Mutations in an antibody Fv directed at ClpS

The target was the Clp protease adaptor ClpS from Bacteroidota.

Target sequence: MIFYNSIKDYENPKRQYEEEVLVLEDTDDVYKLIVHNDDVHTFDYVIDSLVEICKHTLEQAEQCTILIHYKGKCTVKTGSMELLKPMHEKLISRELTSEIV

Starting Fv, with the heavy (HC) and light (LC) chains each numbered sequentially: VH: QVQLQQSGPRLVRPSQTLSLTCAISGDSISKTLYLWSWIRQSPSRGLEWLGRTFVHEPELNDYAVSVKSRITVNPDTSRNQFTLQLNSVTPEDTALYYCARIEDDRDSKGSDAFQYWGQGTLVTVSS VL: QSALTQPASVSGSPGQSITISCTGTSSDIGRYDYVNWYQQHPDKAPKVLLYEVSKRASGVSSRFSGSKSGNTASLTISGLQAEDQADYHCSSLTSSGLTVFGGGTKLTVL

Backbone model:
């Protein structure tokens, strides 16, 4: 009854490609975009900004807004400087306090 | 309509664990803008916030310094309720215990007001 | 001792105005505008009156107003009525993200 053939072993060119691609990209820098509490903006204003700028789901934005309020800050996105810098600049233009670390 | 229904009154002996339950109807404990708290009241201390839970982020599970070493507040999403456990009680823990939820006011900077309260549970700690 | 200080009791006559104080520190009332006021009648849970120092909760009479200066918040009740006889509590968020209450004030309407 052991007929499990070599199809699994042979058919995995996608897995070999993915492994090779991962090796080539395994040294990417990862930064954090952080938003700080400012006691100026409403919950809705912060939530809307995170959805629009950082592409949060509504639930992600709500959770981060609560963290910003009670813990003073929240990491709202991680990634390369190329990804985060435009987001940071838009948050600043909205008068929110953000930084990339 | 949101309602918070607590367990009834309890007598607890010193050094034992006080356990209370708050069942929620008309809303979900899993909503992302709500933190769920326990607050107690005694003639000598007035209202005293004890702690809170937030289903989605452990960093928001916080406790008052005065009880932090003895308290746990846990959600139970499957039953839409949350609990208080207070260990090693003494007669100073005798109080009227309330569960409460923070008001949902998204057009504020953070209301932090407890709009919804349970009915209260009188707990006596005595030999 | 309570984190926020309120007078133990205040009294007034119908039609008069009274003010209840709530004094904290630069780490709570003095730092942010996260002050709330609650009214509590006997054998009932507290009911929010004001939040964010001066904003009235839904259905709360404009006779209730709030303010703060420095580390002290104030609740003012104008046009005092018999049903205003109750306990009044203040609360504040602290800079550590925790909530603290005052000791409570019993208002008597004479």
């Amino acid at each position: 009854m052991i007929f499990y053939n070599s199809i699994k072993d042979y058919e995995n060119p996608k897995r070999q490609y993915e492994e090779e691609v991962l090796v080539l990209e395994d040294t990417d820098d990862v930064y954090k975009l952080i938003v700080h509490n400012d006691d100026v903006h409403t919950f809705d204003y912060v939530i809307d900004s995170l959805v629009e700028i950082c592409k949060h789901t509504l639930e992600q934005a709500e959770q981060c807004t609560i963290l910003i309020h009670y813990k003073g800050k929240c990491t709202v996105k991680t990634g390369s400087m190329e990804l985060l810098k435009p987001m940071h600049e838009k948050l600043i233009s909205r008068e929110l306090t953000s930084e990339i670390v | 309509q949101v309602q918070l229904q607590q367990s009834g009154p309890r007598l607890v002996r010193p050094s034992q664990t006080l356990s209370l339950t708050c069942a929620i109807s008309g809303d979900s404990i899993s909503k992302t803008l709500y933190l769920w708290s326990w607050i107690r009241q005694s003639p000598s201390r007035g209202l005293e916030w004890l702690g809170r839970t937030f289903v989605h982020e452990p960093e928001l599970n916080d406790y008052a310094v005065s009880v932090k070493s003895r308290i746990t507040v846990n959600p139970d999403t499957s039953r839409n309720q949350f609990t208080l456990q207070l260990n090693s009680v003494t007669p100073e823990d005798t109080a009227l215990y309330y569960c409460a939820r923070i008001e949902d006011d998204r057009d504020s900077k953070g209301s932090d007001a407890f709009q919804y309260w349970g009915q209260g549970t009188l707990v006596t700690v005595s030999s | 001792q309570s984190a926020l200080t309120q007078p133990a009791s205040v009294s007034g006559s119908p039609g008069q105005s009274i003010t209840i104080s709530c004094t904290g520190t630069s780490s709570d009332i003095g730092r942010y505008d996260y002050v709330n006021w609650y009214q509590q009648h006997p054998d009932k849970a507290p009911k929010v009156l004001l939040y964010e120092v001066s904003k009235r909760a839904s259905g709360v009479s404009s006779r209730f107003s709030g303010s703060k200066s420095g580390n002290t918040a104030s609740l003012t009740i104008s046009g005092l009525q018999a049903e205003d006889q109750a306990d009044y509590h203040c609360s504040s968020l602290t800079s550590s993200g925790l909530t603290v209450f005052g000791g409570g004030t019993k208002l008597t309407v004479l």

All structures and changes in binding described here were computed, and none was measured.

When HC D104P and LC L93V were introduced into the starting Fv, predicted binding improved. HC D104, in CDR-H3, had made no stable contact, whereas proline packed against target F43 and Y70. The shorter LC V93 lost the leucine's contacts with target H69 and Y70, and HC D112 lost its hydrogen bonds to the same residues. A nonpolar ring plausibly suited the aromatic surface better than a carboxylate, although this mutant did not separate the two mutations. It became the parent.

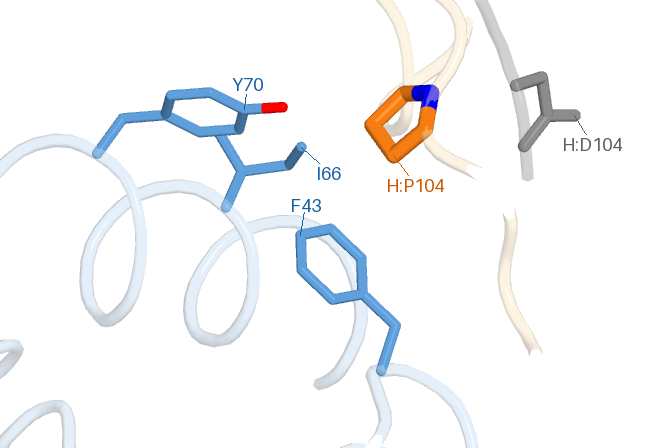
HC D104P near target F43, I66 and Y70, with the old side chain in gray overlaid on the new pose, the new one in orange and target residues in blue. Here and below, any dashes link polar atoms that lie close in one sampled model; the text counts only contacts that most of the models share.

In terms of predicted binding, HC T32S with HC K109F made the Fv inferior to the parent. In CDR-H1, serine stayed against target Q63 and touched E62 but lacked the threonine's hydrogen bond to E62. In CDR-H3, phenylalanine kept the lysine's contact with target D39 and its backbone hydrogen bond to H69, but no longer reached V40. Either loss could have contributed, and the mutant was set aside.

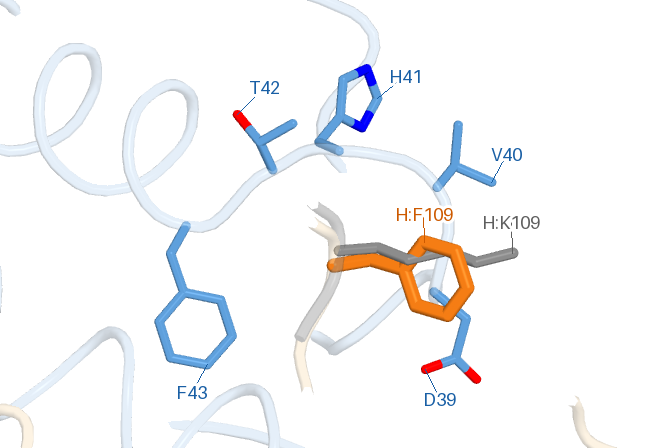
HC K109F beside target residues D39 to F43.

Following HC P104L and LC V93L, the Fv was expected to bind about as tightly as the parent. HC L104 packed against target F43 and I66 instead of F43 and Y70, and LC L93 regained target H69 and Y70, while hydrogen bonds from the HC to those two residues were lost. The parent was retained. Because this mutant differed from the starting Fv only by HC D104L, it suggested that the earlier gain came from replacing aspartate with a nonpolar residue, which need not be proline.

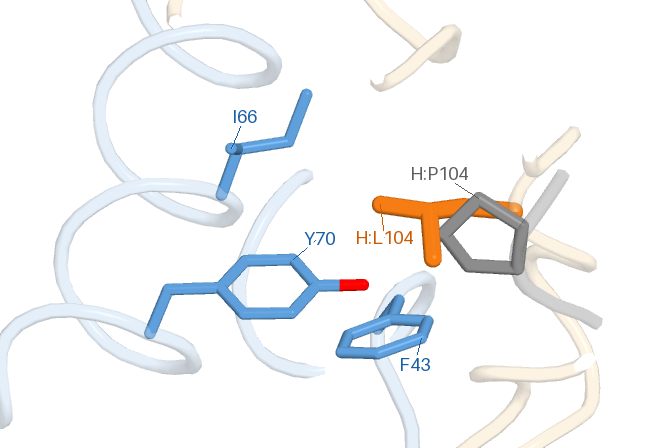
HC P104L with target F43, I66 and Y70.

There was reason to expect that HC F54H, R106G and D112L, together with LC S95R, made binding far weaker. No reliable complex could be modelled, and the mutant was dropped. In the parent, HC R106 formed salt bridges with target D44 and E62 and backbone hydrogen bonds with F43 and D44, while HC F54 lay against target I66, L67, Y70 and K71. Glycine would remove those salt bridges and might loosen CDR-H3, but the effect could not be assigned to one mutation.

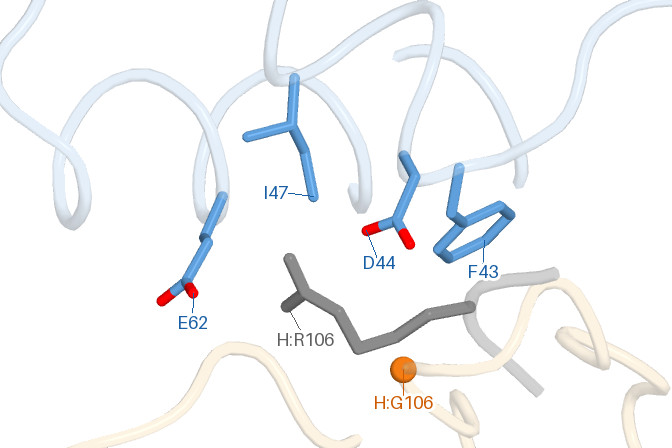
HC R106G overlaid on the parent's pose, with target F43, D44, I47 and E62.

Carrying HC P104L, K109N, S111G and D112G, the Fv formed a predicted interaction weaker than the parent's. HC L104 covered target F43, I66 and Y70, but HC N109 exchanged packing against target D39 and V40 for a hydrogen bond to the D39 backbone. HC G111 lost the serine's backbone hydrogen bond to target Y70, the pose shifted, and LC Y34 lost its hydrogen bond to target D39. The added glycines may have made CDR-H3 too flexible. None of these mutations was kept.

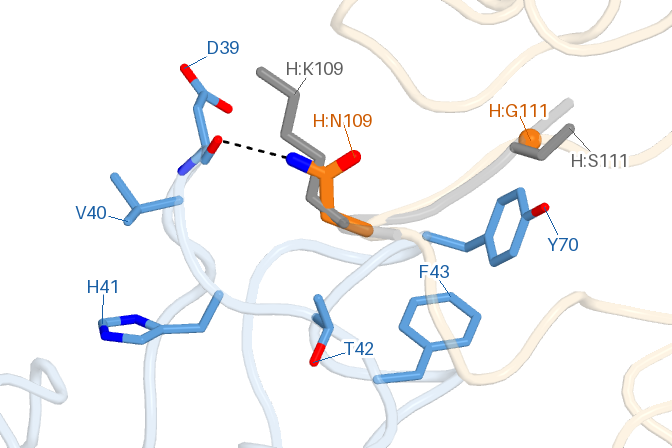
HC K109N and S111G with target D39 to F43 and Y70.

Owing to HC E57N and K109P, the modelled complex strengthened. Proline preserved the lysine's packing against target D39 and V40 and its backbone hydrogen bond to H69, and also reached H41. HC residue 57, in CDR-H2, only grazed target L67 before and after. The contacts pointed to a compact, rigid ring fitting this target loop, although removal of the glutamate's charge could also have helped. This mutant became the parent.

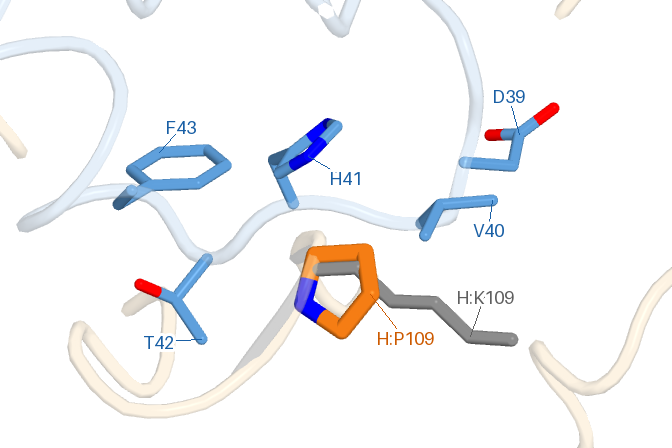
HC K109P beside target D39, V40, H41, T42 and F43.

When HC L33T was introduced with LC Y34Q, V93D and T94Q, predicted binding declined. HC L33, in CDR-H1, had filled a largely hydrophobic patch formed by target F43, I47, E62 and I66, of which the smaller, polar threonine reached only E62. LC Q34 lost the tyrosine's hydrogen bond to target D39 and its packing against D39 and H69. LC residues 93 and 94 made no lasting contact in either form. The losses at HC 33 and LC 34 were thus the likelier causes, and the parent stood.

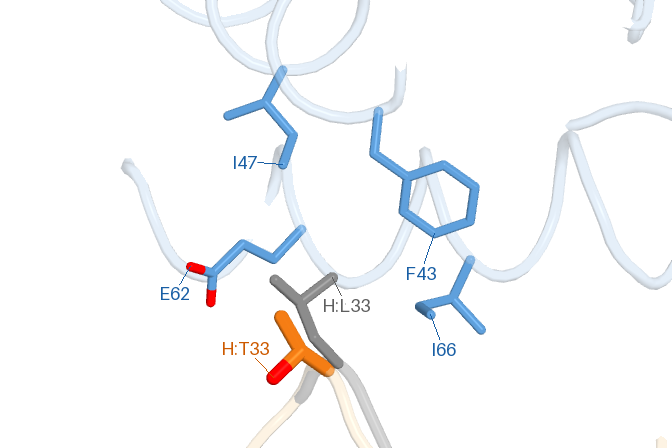
HC L33T with target F43, I47, E62 and I66.

For computed binding, HC F54Y and L60S left the Fv below the parent. Both lay in CDR-H2. Tyrosine kept the phenylalanine's contacts with target I66, Y70 and K71 and added L67. Serine retained the backbone hydrogen bond to target K71 and packed against that residue, but gave up the leucine's contact with L67. HC R52 also lost its packing against target Y70. Removing a hydrophobic side chain from the target helix was a plausible cause, and the pair was not carried forward.

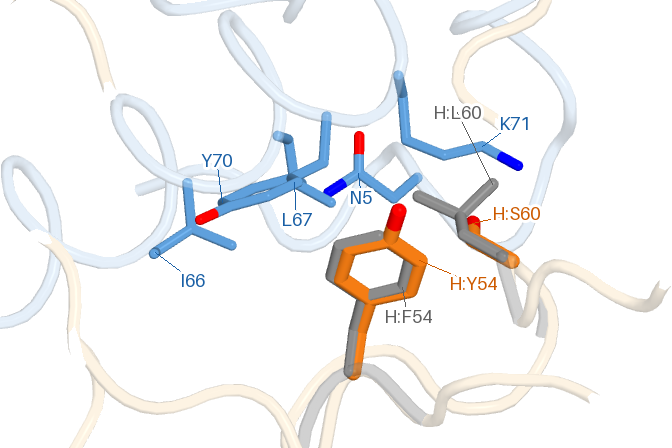
HC F54Y and L60S near target I66, L67, Y70 and K71, with the parent overlaid on the new pose.

After HC P109L and S111P, the Fv was predicted to bind far less tightly. Leucine still touched target D39, V40 and H41 but lacked the backbone hydrogen bond to H69. HC P111 kept the backbone bond to target Y70 and gained contact with F43. However, the Fv moved on the target, and HC R106 lost its backbone pairing with target F43. Relocating a proline within CDR-H3 may have distorted the loop enough to outweigh the added packing. The mutant was discarded.

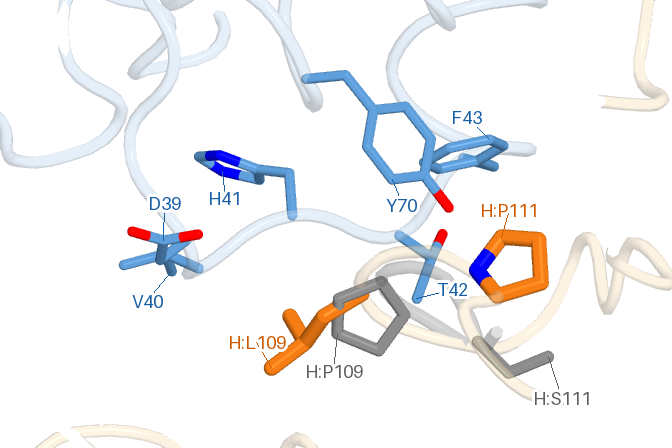
HC P109L and S111P with target D39 to F43 and Y70.

HC R52Y and N57V, combined with LC Y32M and Y34Q, were expected to make binding weaker. HC Y52 lay against target Y70 as the arginine had, and HC V57 gained packing against target L67. In CDR-L1, however, neither replacement held a contact, so the hydrogen bond from LC Y34 to target D39 disappeared along with its packing against D39 and H69. As in the earlier mutant containing LC Y34Q, glutamine appeared to be a poor substitute for the phenol ring. The parent was unchanged.

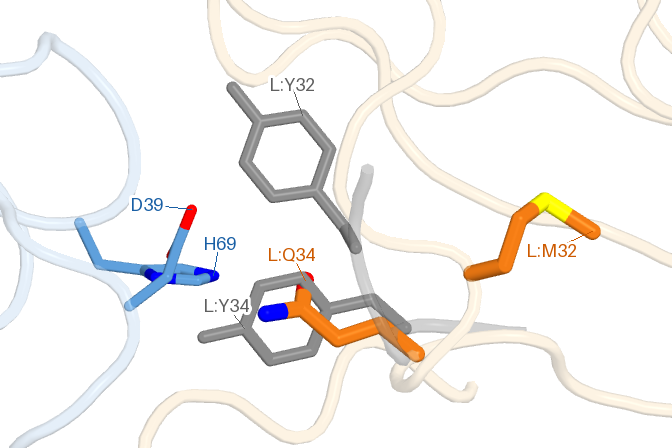
LC Y34Q and Y32M near target D39 and H69, with the parent overlaid on the new pose.

With HC F54Y and LC R31G, the Fv formed a modelled interaction that roughly matched the parent's. Tyrosine again added target L67 to the phenylalanine's contacts, and LC residue 31 did not engage the target in either form. The mutant was not adopted, but it suggested that either aromatic residue served at HC 54, and that HC L60S had been responsible for the decline seen when it accompanied F54Y.

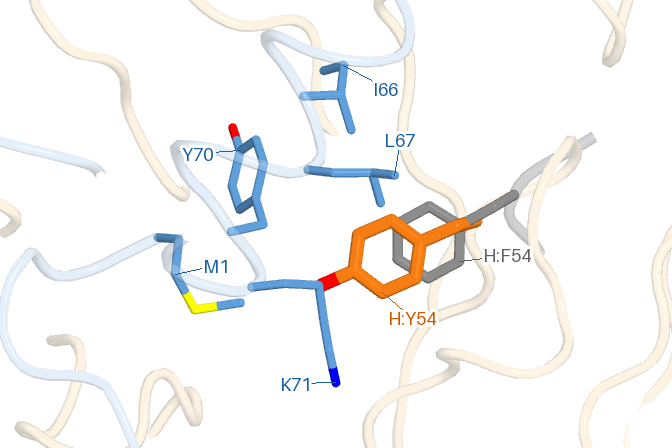
HC F54Y with target I66, L67, Y70 and K71.

As a result of HC S108R and LC Y34F, the predicted complex weakened. Arginine lost the serine's backbone pairing with target F43. Phenylalanine, lacking the hydroxyl, could not hydrogen-bond to target D39, and it no longer packed against D39 or H69. The pose changed, and HC R106 lost its salt bridge to target E62 and its backbone bond to D44. Both the missing hydroxyl and the bulkier residue in CDR-H3 may have mattered, and neither mutation was kept.

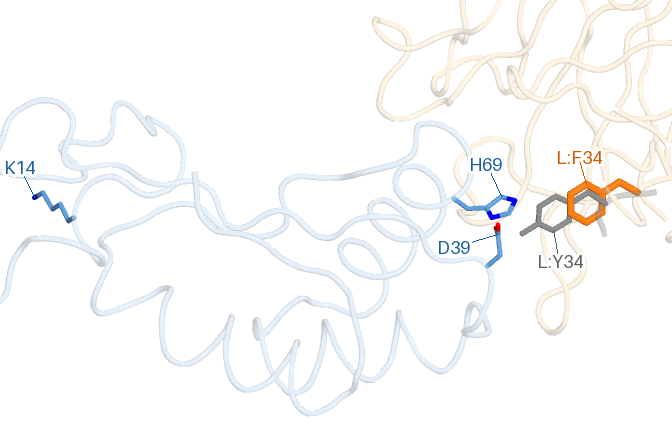
LC Y34F with target K14, D39 and H69.

When HC L33I and LC V93K were introduced into the parent, predicted binding held steady. Isoleucine retained target F43, E62 and I66 but lost I47. In CDR-L3, where valine had made no stable contact, lysine formed a salt bridge with target D39 and a hydrogen bond to the H69 backbone. The polar gains may have offset the lost packing, or both effects may have been small. The parent was retained.

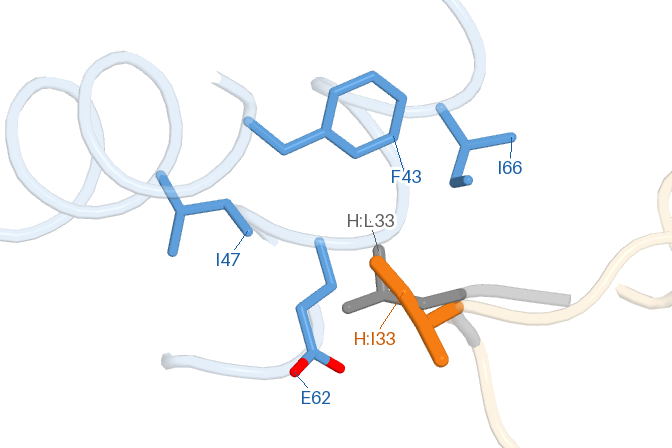
HC L33I with target F43, I47, E62 and I66.

In predicted binding, HC Y34N, F54Y and D107Q with LC V93L made the Fv superior to the parent. HC Q107 removed a negative charge near target D44, HC Y54 traded contact with target K71 for L67, and LC L93 packed against target Y70. HC D112 hydrogen-bonded to target H69 again, although HC P109 and S111 lost their backbone bonds to target H69 and Y70, respectively. HC residue 34 had no stable contact before or after, so any effect there was presumably indirect. This mutant became the parent.

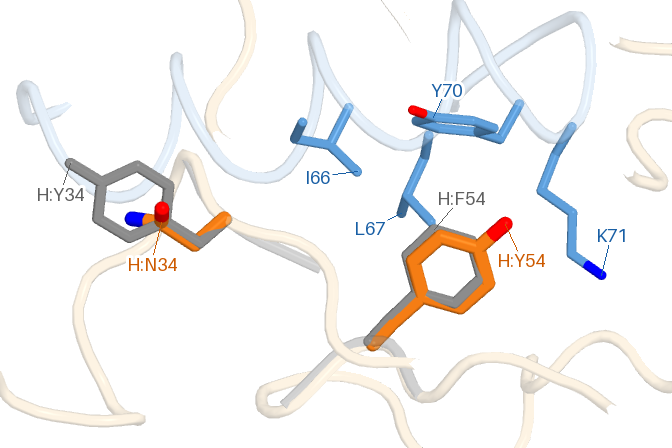
HC F54Y and Y34N with target I66, L67, Y70 and K71, the previous parent being overlaid on the new pose.

Following the reversions HC Y54F and Q107D, the Fv was expected to bind about as tightly as the parent. Phenylalanine kept target I66, L67 and Y70 and regained K71, while aspartate again placed a like charge near target D44. Since undoing this pair made little difference, the preceding gain probably came from LC V93L, HC Y34N or both. The reversions were not carried forward.

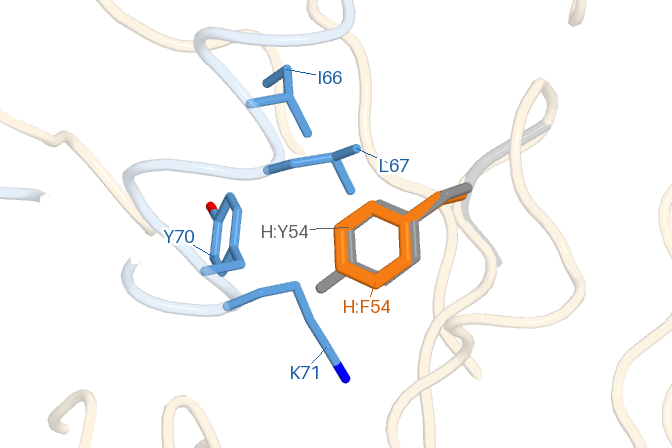
HC Y54F with target I66, L67, Y70 and K71.

There were grounds to expect that HC R52L and R106V made binding much weaker. The mutant yielded no dependable bound structure and was dropped. In the parent, HC R52 rested against target Y70, and HC R106 bridged target D44 and E62, which a short, uncharged valine could not do. Both mutants lacking HC R106 had now fared very poorly, suggesting that it anchored the interface, although it was never mutated alone.

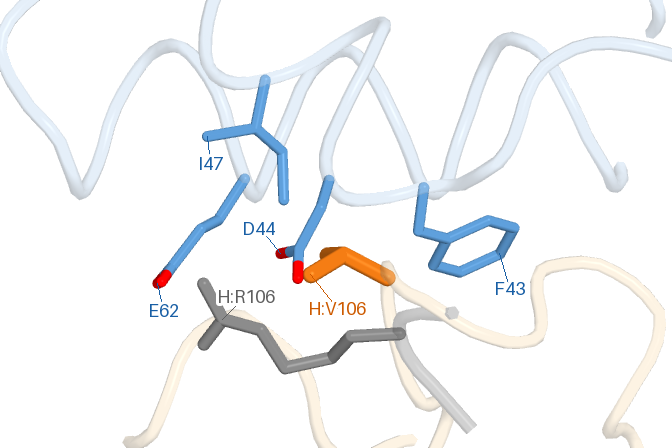
HC R106V overlaid on the parent's pose, with target F43, D44, I47 and E62.

Bearing HC Y54R and L60V, the Fv formed a computed interaction far weaker than the parent's. Arginine gave up the tyrosine's packing against target I66, L67 and Y70 and merely brushed N37, H69 and Y70. Valine lost both the contact with target L67 and the backbone hydrogen bond to K71. The Fv was displaced, and CDR-H1 lost contacts with target F43, E59 and E62. A charged residue and a shortened aliphatic one probably could not cover this hydrophobic face of the helix. The parent stood.

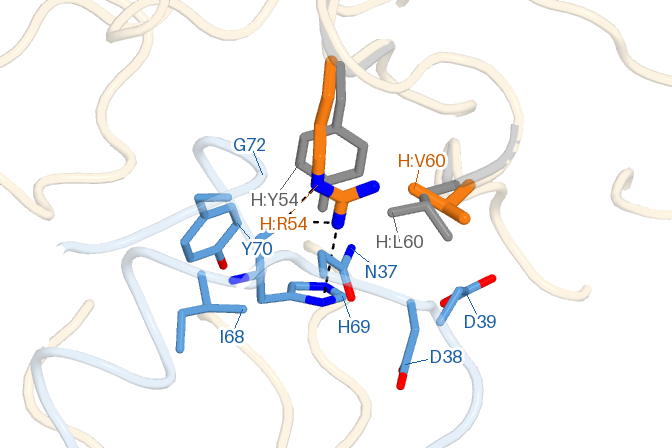
HC Y54R and L60V with target residues including N37, H69 and Y70, the parent being overlaid on the new pose.

The best design overall carried HC Y34N, F54Y, E57N, D104P, D107Q and K109P, with the LC back at its starting sequence. It was predicted to bind far better than the starting Fv, and its interface was modelled with confidence.

Final sequence: VH: QVQLQQSGPRLVRPSQTLSLTCAISGDSISKTLNLWSWIRQSPSRGLEWLGRTYVHNPELNDYAVSVKSRITVNPDTSRNQFTLQLNSVTPEDTALYYCARIEPDRQSPGSDAFQYWGQGTLVTVSS VL: QSALTQPASVSGSPGQSITISCTGTSSDIGRYDYVNWYQQHPDKAPKVLLYEVSKRASGVSSRFSGSKSGNTASLTISGLQAEDQADYHCSSLTSSGLTVFGGGTKLTVL

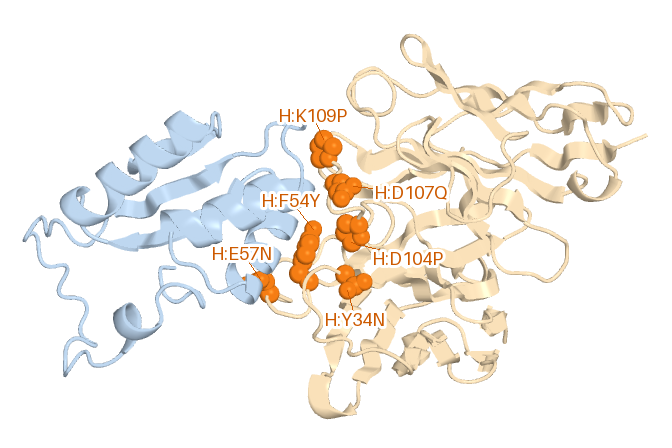
The final complex, with the target in pale blue, the Fv in pale orange and the side chains that differ from the start as orange spheres.

Taken together, the predictions favored nonpolar cover for target F43, I47, I66, L67 and Y70. It came from leucine or isoleucine at HC 33, phenylalanine or tyrosine at HC 54, leucine at HC 60, and proline or leucine rather than aspartate at HC 104. Around this core they favored arginine at HC 106 for target D44 and E62, tyrosine at LC 34 for target D39 and H69, and proline at HC 109 against the target loop from D39 to H41. LC 93 was more permissive, with leucine against target Y70 in the best design. Because mutations were made in groups, these preferences remained inferences. The predictions argued against removing HC R106 or LC Y34, placing small polar or charged residues at HC 33, 54 or 60, and altering CDR-H3 in ways that broke its backbone pairing with target F43 and D44.